Reading an antibody interface one replacement at a time

The target is a bacterial protein containing a dinitrogenase iron-molybdenum cofactor biosynthesis domain: MKIAVAAVGKDPISEISPRSGRSKFYLIFDDRVNLLEVLSNPFSRGGGGAGFGVAKMLADKKVDIVIGNQKGEHFEEALQARGIEYYQMTGAAKDAVALILGTEKKKEA

The starting binder is an antibody Fv, made of a VH and a VL chain: VH: EVQLVQSGAEVKKPGSSVKVSCKASGYTGILDYIHWVRQAPGQGLEWIGYININSGFKKYAQKFQGRVTLTSDKSTSTAYMELSSLRSEDTAVYYCARYRPPYPEEIVWGQGTTVTVSS VL: DIQMTQSPSSLSASVGDRVTITCRASEHIDDDLSWYQQKPGKVPKLLIYNADNLEEGVPSRFSGSGSGTDFTLTISSLQPEDVATYYCQHEESRGWTFGQGTRLEIK

Computed backbone of the complex, before any changes:
């Protein structure tokens, strides 16, 4: 399972971006809260349709869930059309991923 | 403790619809999925789809697209699977299974609902 | 879509035998593979998750191995209660794919 966070920076503790479809970065985490990849957003400064481009990019990366800070009907619709769930959250990217997976991580051996 | 209780057996005629319920009890989280799986007599397990019981977000297996509808009622923690235009080959045991990613070890299966489609 | 192919489709073995069932994925799936046991008239029961993790309450004679595309379920010493059909299962984007099943019988 892969969870992408629209973030203002590249660090796992970066804040969730207030511009979910136009964030500078998408931080892709696995379901153990490990950072797998940092994507720079080629659509962050573009005109209309940025959300569709981002949704396609994240779908190509096999992202299952997107976390952002903004309720965006067009971006959410583009994600849903590709089988990606969207959640509106605030705070640090890593903390939001941990929260959506539950208050407990699977215990490591 | 998480438990899943399914509605009782159904006997249906070809061309009709069936709606099977799956009531979840116990833990609830943000990511709380009910999967539907069927098994025809003497056959293997066949995935139908899933629904997030809390958000209503859903996905269907391609084979069932257009004939299956998954719904949920968050207030009663109940998921529903409706299959329309029934045929004799839809005769099967229908299971629900509760899954919370990424914890496959926490899976819970319902007891199964036998649906018989006969003339 | 990913296909899961089990081998063999059925087998017979004697009590005490070592039994091996294989599952092959059409694409690389890392360790995202589960093994299920289903006895006649019963619901599916999880045995192994993440390729090699034994589910709580499952006898230690069951083990899983593999990663990538080739996976194996092993029963080290077959018992009469192990008569069942065994399925491998993969999840991708919360979609499930089952192997066709392997029916295991006692001679």
């Amino acid at each position: 399972m892969k969870i992408a966070v629209a973030a203002v920076g590249k660090d796992p503790i970066s804040e969730i971006s207030p511009r979910s479809g136009r964030s500078k970065f998408y931080l892709i985490f696995d379901d153990r809260v490990n950072l797998l990849e940092v994507l720079s957003n080629p659509f962050s400064r573009g005109g209309g349709g940025a959300g569709f481009g981002v949704a396609k990019m994240l779908a190509d990366k096999k992202v299952d869930i997107v976390i952002g800070n903004q309720k965006g009907e067009h971006f959410e619709e583009a994600l849903q059309a590709r089988g990606i769930e969207y959640y509106q959250m605030t705070g640090a990217a890593k903390d939001a991923v941990a929260l959506i997976l539950g208050t407990e991580k699977k215990k490591e051996a | 403790e998480v438990q899943l209780v399914q509605s009782g057996a159904e006997v249906k005629k070809p061309g009709s619809s069936v709606k099977v319920s799956c009531k979840a009890s116990g833990y609830t989280g943000i990511l709380d999925y009910i999967h539907w799986v069927r098994q025809a007599p003497g056959q293997g397990l066949e995935w139908i789809g899933y629904i997030n019981i809390n958000s209503g977000f859903k996905k269907y297996a391609q084979k069932f697209q257009g004939r299956v509808t998954l719904t949920s009622d968050k207030s009663t923690s109940t998921a529903y699977m409706e299959l329309s235009s029934l045929r004799s080959e839809d005769t099967a045991v229908y299971y629900c299974a509760r899954y919370r990613p990424p914890y496959p070890e926490e899976i819970v299966w319902g007891q199964g609902t036998t649906v018989t489609v006969s003339s | 879509d990913i296909q899961m192919t089990q081998s063999p489709s059925s087998l017979s073995a004697s009590v005490g035998d070592r039994v091996t069932i294989t599952c092959r994925a059409s694409e690389h799936i890392d360790d995202d593979l589960s093994w299920y046991q289903q006895k006649p008239g019963k619901v599916p029961k999880l045995l192994i998750y993440n390729a090699d993790n034994l589910e709580e309450g499952v006898p230690s004679r069951f083990s899983g191995s593999g990663s990538g595309t080739d996976f194996t379920l092993t029963i080290s010493s077959l018992q009469p209660e192990d008569v069942a059909t065994y399925y491998c299962q993969h999840e991708e984007s919360r979609g499930w794919t089952f192997g066709q099943g392997t029916r295991l019988e006692i001679k």

All structures and binding effects here come from computer models and are not experimental results. Numbering runs sequentially along each chain. Binder residues carry a VH or VL label, and unlabelled residues belong to the target.

The site includes strand residues I65, E85 and Y87, helix residues I100 and L101, and loop residues M1, D31 and D64, so it mixes greasy surface with acidic groups. Each variant is built on, and compared with, the baseline, meaning the best design so far.

VH P102L replaces a CDR-H3 proline that rests against D31 and L101. The variant is predicted to bind more weakly. Leucine touches D31 and E104, and the Fv shifts, gaining contacts with E104 but losing hydrogen bonds to D64. The longer side chain may not fit where the compact ring does.

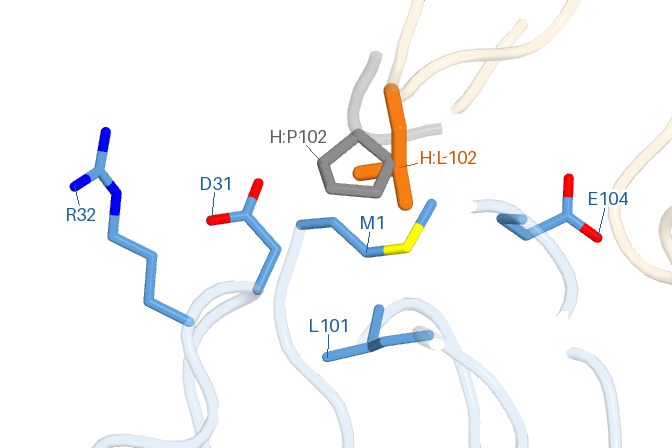
VH P102L near D31, L101 and E104, with the old side chain in gray, the new one in orange and target residues in blue. These views use one predicted model apiece and draw its polar contacts as dashes; only those that persist from model to model count as bonds in the text.

VH L31F/VL E92Y changes a CDR-H1 leucine lying against I65, Y87 and I100, and a CDR-L3 glutamate that forms a salt bridge with K62. Predicted binding is greatly reduced, and no reliable bound structure emerges. Crowding by the phenyl ring, loss of the charge pair, or both could be responsible.

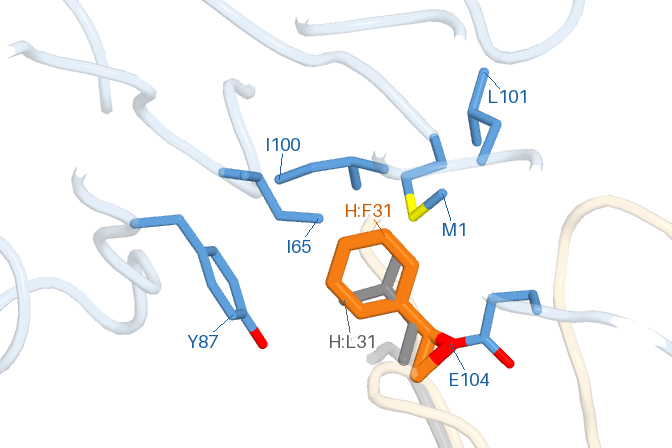
VH L31F with I65, Y87 and I100.

VH F57L/VH P102N alters the same proline and a CDR-H2 phenylalanine that covers Q80, G83, I84 and E85. This pair is predicted to bind far more weakly, with no dependable placement on the target. It gives up both a flat aromatic face and a rigid ring, and their effects cannot be separated.

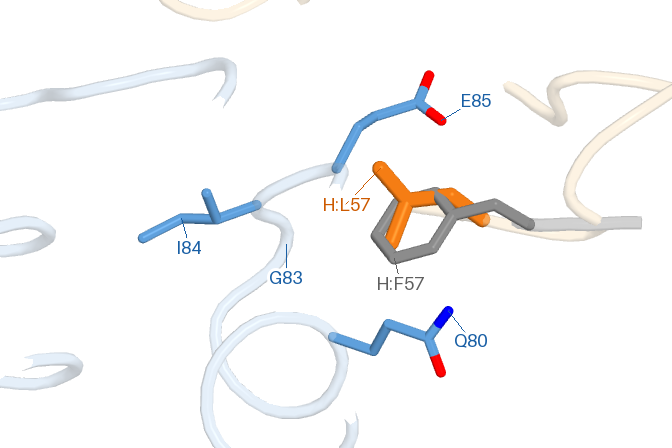
VH F57L with Q80, G83, I84 and E85.

VH L31Y changes only the leucine on I65, Y87 and I100. Predicted binding is sharply reduced, and the model cannot settle on a complex. This hydrophobic patch probably lacks room for an aromatic ring.

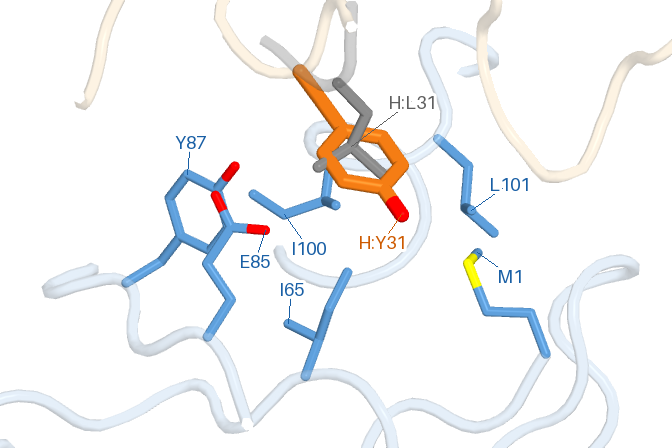
VH L31Y with I65, Y87 and I100.

VH F57V puts valine in place of the ring lying across Q80 and G83 to E85. The Fv is predicted to bind much more weakly and has no convincing bound position. Glycine leaves the backbone exposed at G83, and a broad ring likely covers that surface better than a small aliphatic group.

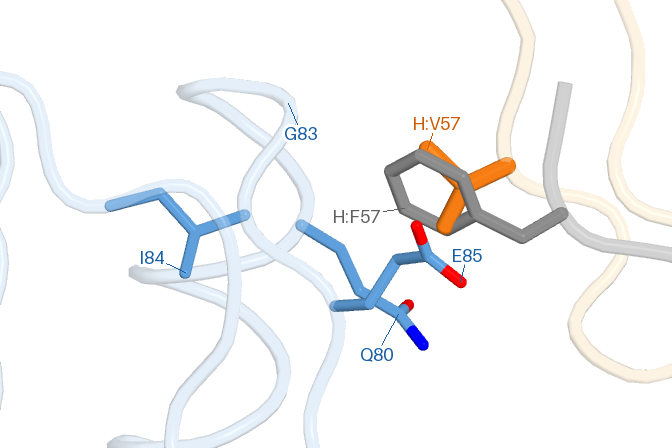
VH F57V with Q80, G83, I84 and E85.

VH N52Q lengthens a CDR-H2 asparagine that hydrogen-bonds to E85 and Y87. Predicted binding is reduced. Glutamine keeps the bond to Y87 but loses E85, suggesting that the shorter amide has the reach to serve both. Elsewhere, VL R94 gains a salt bridge with D64 while VL E92 loses K62.

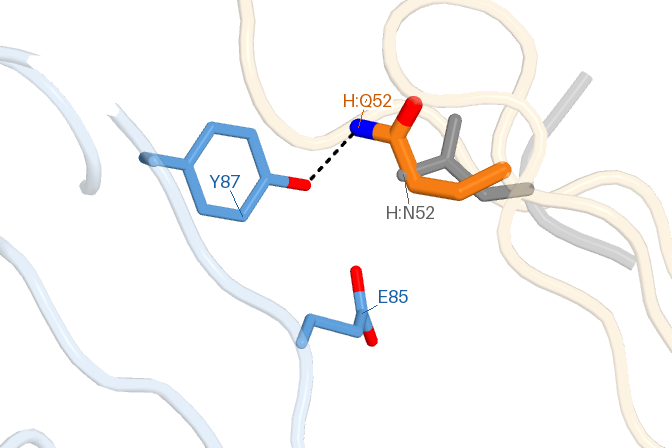
VH N52Q beside E85 and Y87.

VH Y103E/VL R94T replaces a tyrosine touching K105 and an arginine that lies against M1, bonds to the D64 backbone and pairs with E85. The result is predicted to bind more weakly. The glutamate forms a salt bridge with R32, but threonine makes no lasting contact, and the VL E92 bridge disappears. The new charge pair may not repay the arginine's lost contacts, though neither replacement is tested alone.

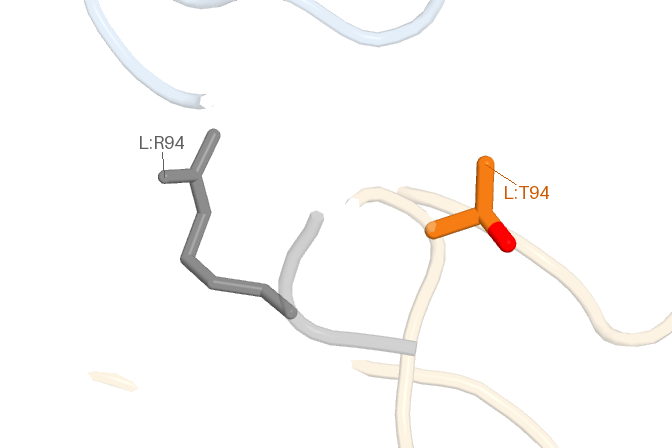
VL R94T, with the old binder laid onto the new pose and no target residue near enough to draw.

VL D32Y replaces a CDR-L1 aspartate that has no lasting contact with the target. Predicted binding is improved, and this becomes the baseline. Tyrosine lies against the target's D31 and hydrogen-bonds to it, while VL D31 gains a salt bridge with R32. A neutral hydrogen-bond donor plausibly suits this acidic neighbour better than another acid, even though VL R94 loses its bonds to D64 and E85.

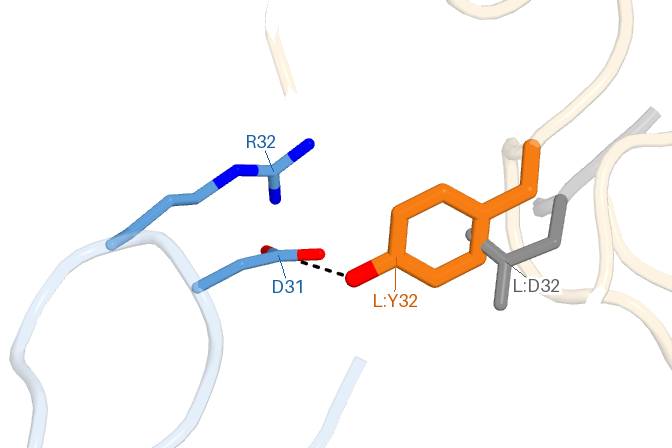
VL D32Y near the target's D31 and R32.

VH I30T changes a CDR-H1 isoleucine resting on Y87 and I100. The variant is predicted to bind more weakly. Threonine touches the same residues, but the Fv shifts, gaining some VL contacts and losing a hydrogen bond from VH R100 to the L101 backbone. A smaller, more polar side chain is probably a poorer match for this greasy surface.

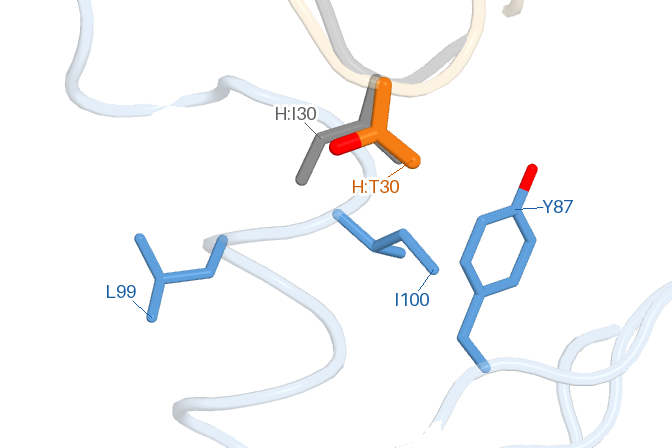
VH I30T with Y87, L99 and I100.

VH S55N/VH Y99H replaces a serine that only grazes E85 and Y87, and a tyrosine with no persistent target contact. The pair is predicted to bind more tightly, and both join the baseline. Asparagine hydrogen-bonds to E85 and Y87, while histidine stays out of contact. VH E105 also pairs with K106, and VL R94 regains D64. The amide's extra reach is an appealing explanation, but an indirect contribution from histidine remains possible.

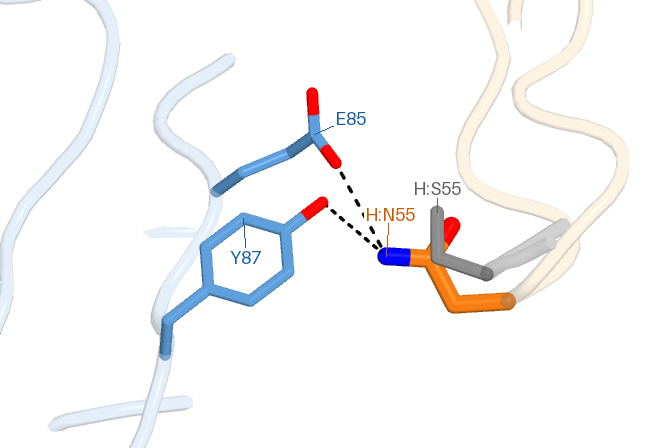
VH S55N beside E85 and Y87.

VH P102M puts methionine in place of the proline on D31 and L101. Predicted binding is reduced. Methionine keeps only L101, and VH R100 and VH Y103 lose their bonds to that residue's backbone, although VH Y103 picks up G102. As with leucine, a long side chain seems to unsettle the loop.

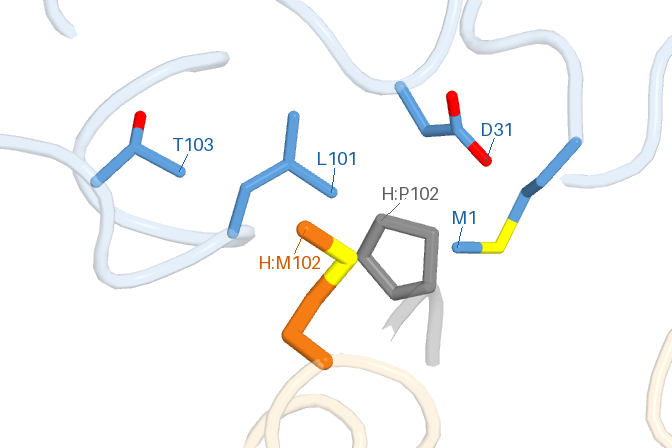
VH P102M near D31, L101 and T103.

VH P102A/VH Y103H changes that proline and the adjacent tyrosine, which now bonds to the L101 backbone and touches K106. Predicted binding is essentially unchanged, so the baseline stays. Alanine retains D31 and L101, and histidine bonds to the backbone of L101 and G102, while VH R100 loses its L101 bond. Small size may be tolerated at VH position 102, unless histidine is offsetting a cost.

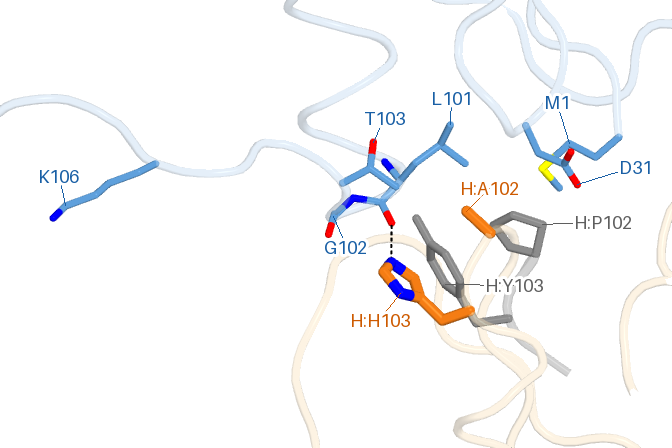
VH P102A/VH Y103H near D31, L101, G102 and K106.

VH L31W replaces the leucine, now nestled among M1, I65, Y87 and I100. It is predicted to bind far more weakly, and no trustworthy complex forms in the model. Tryptophan follows the other aromatics here, strengthening the inference that space is tight.

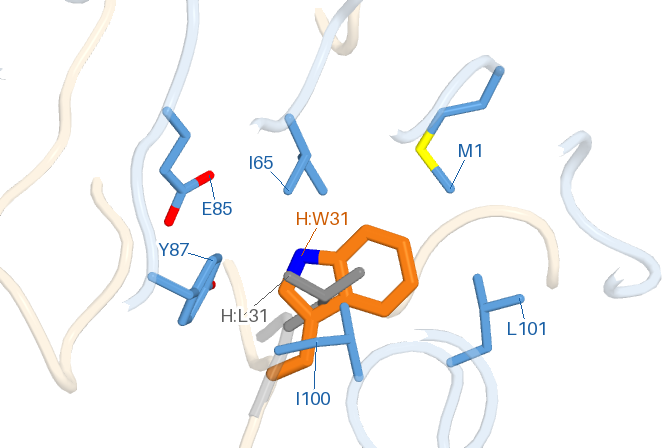
VH L31W with M1, I65, Y87 and I100.

VH N55M/VL R94H replaces the amide bonded to E85 and Y87, and the arginine that now contacts M1, D64, G83 and E85. Predicted binding is heavily reduced, leaving the bound position uncertain. Methionine cannot reproduce the amide's hydrogen bonds, and histidine is shorter than arginine and usually neutral. Either loss, or both, could explain it.

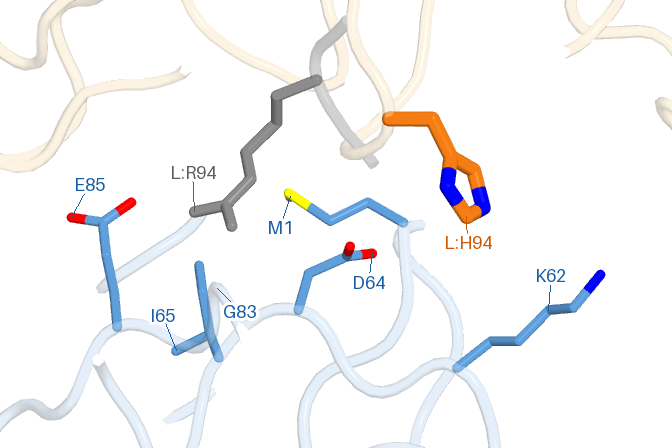
VL R94H near M1, D64, G83 and E85, with the variant laid onto the earlier design's pose.

VL A51V enlarges a CDR-L2 alanine that makes no regular contact with the target. The variant is predicted to bind more tightly and becomes the baseline. Valine makes no such contact either, though VH R100 gains a hydrogen bond to the G102 backbone. The effect may be indirect, since valine's own contacts do not explain it.

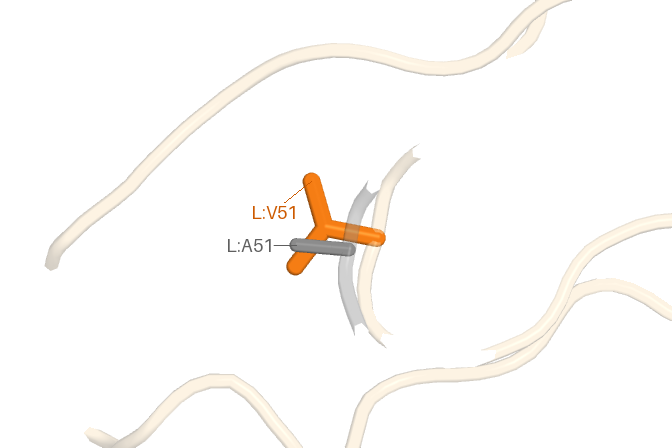
VL A51V, with no target residue near enough to draw.

VH P102A/VL Y32E changes the proline and tyrosine that both touch the target's D31. Predicted binding is greatly reduced. Alanine touches L101 instead, and glutamate bonds to the M1 backbone but places a negative charge close to D31. Repulsion and loss of the tyrosine are likely causes, since alanine was tolerated in an earlier pairing, but this variant does not isolate them.

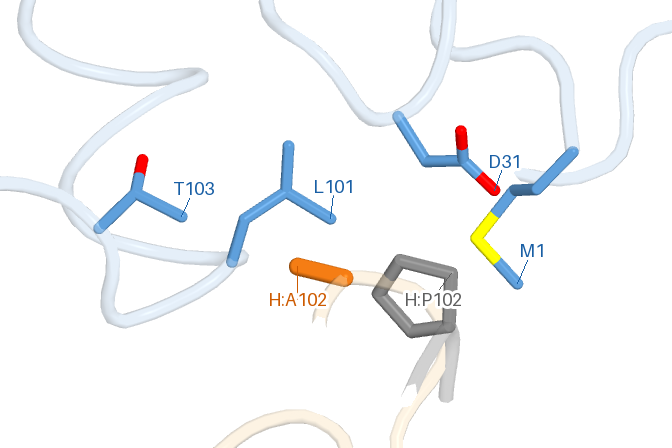
VH P102A near M1, D31, L101 and T103.

The best design carries VH S55N/VH Y99H/VL D32Y/VL A51V. It has a confidently modelled interface and is predicted to bind far more tightly than the start: VH: EVQLVQSGAEVKKPGSSVKVSCKASGYTGILDYIHWVRQAPGQGLEWIGYININNGFKKYAQKFQGRVTLTSDKSTSTAYMELSSLRSEDTAVYYCARHRPPYPEEIVWGQGTTVTVSS VL: DIQMTQSPSSLSASVGDRVTITCRASEHIDDYLSWYQQKPGKVPKLLIYNVDNLEEGVPSRFSGSGSGTDFTLTISSLQPEDVATYYCQHEESRGWTFGQGTRLEIK

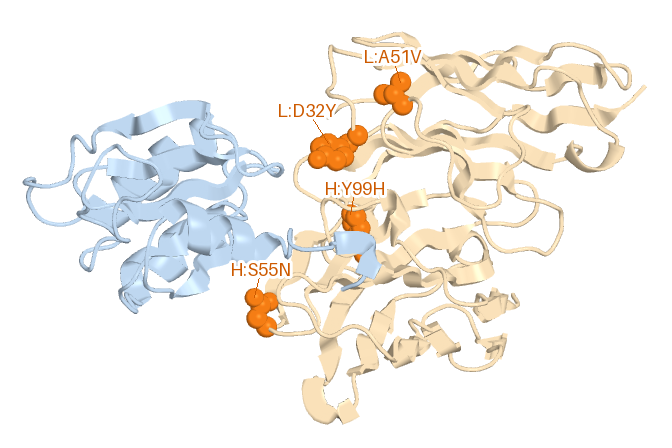
The final complex, with the target in pale blue, the binder in pale orange and side chains that differ from the start as orange spheres.

The predictions favor aliphatic VH I30 and VH L31 on the patch around Y87 and I100, and aromatic VH F57 across Q80 and G83 to E85. They favor short amides at VH positions 52 and 55 for E85 and Y87, tyrosine at VL position 32 for D31, and a compact residue at VH position 102, whose neighbours bond to the backbone of L101 and G102. VL R94 looks worth keeping for D64 and E85, though it was only replaced in pairs, and valine is preferred to alanine at VL position 51.

They argue against aromatics at VH position 31, smaller aliphatics at VH position 57, a longer amide at VH position 52, threonine at VH position 30, long side chains at VH position 102 and an acid facing the target's D31.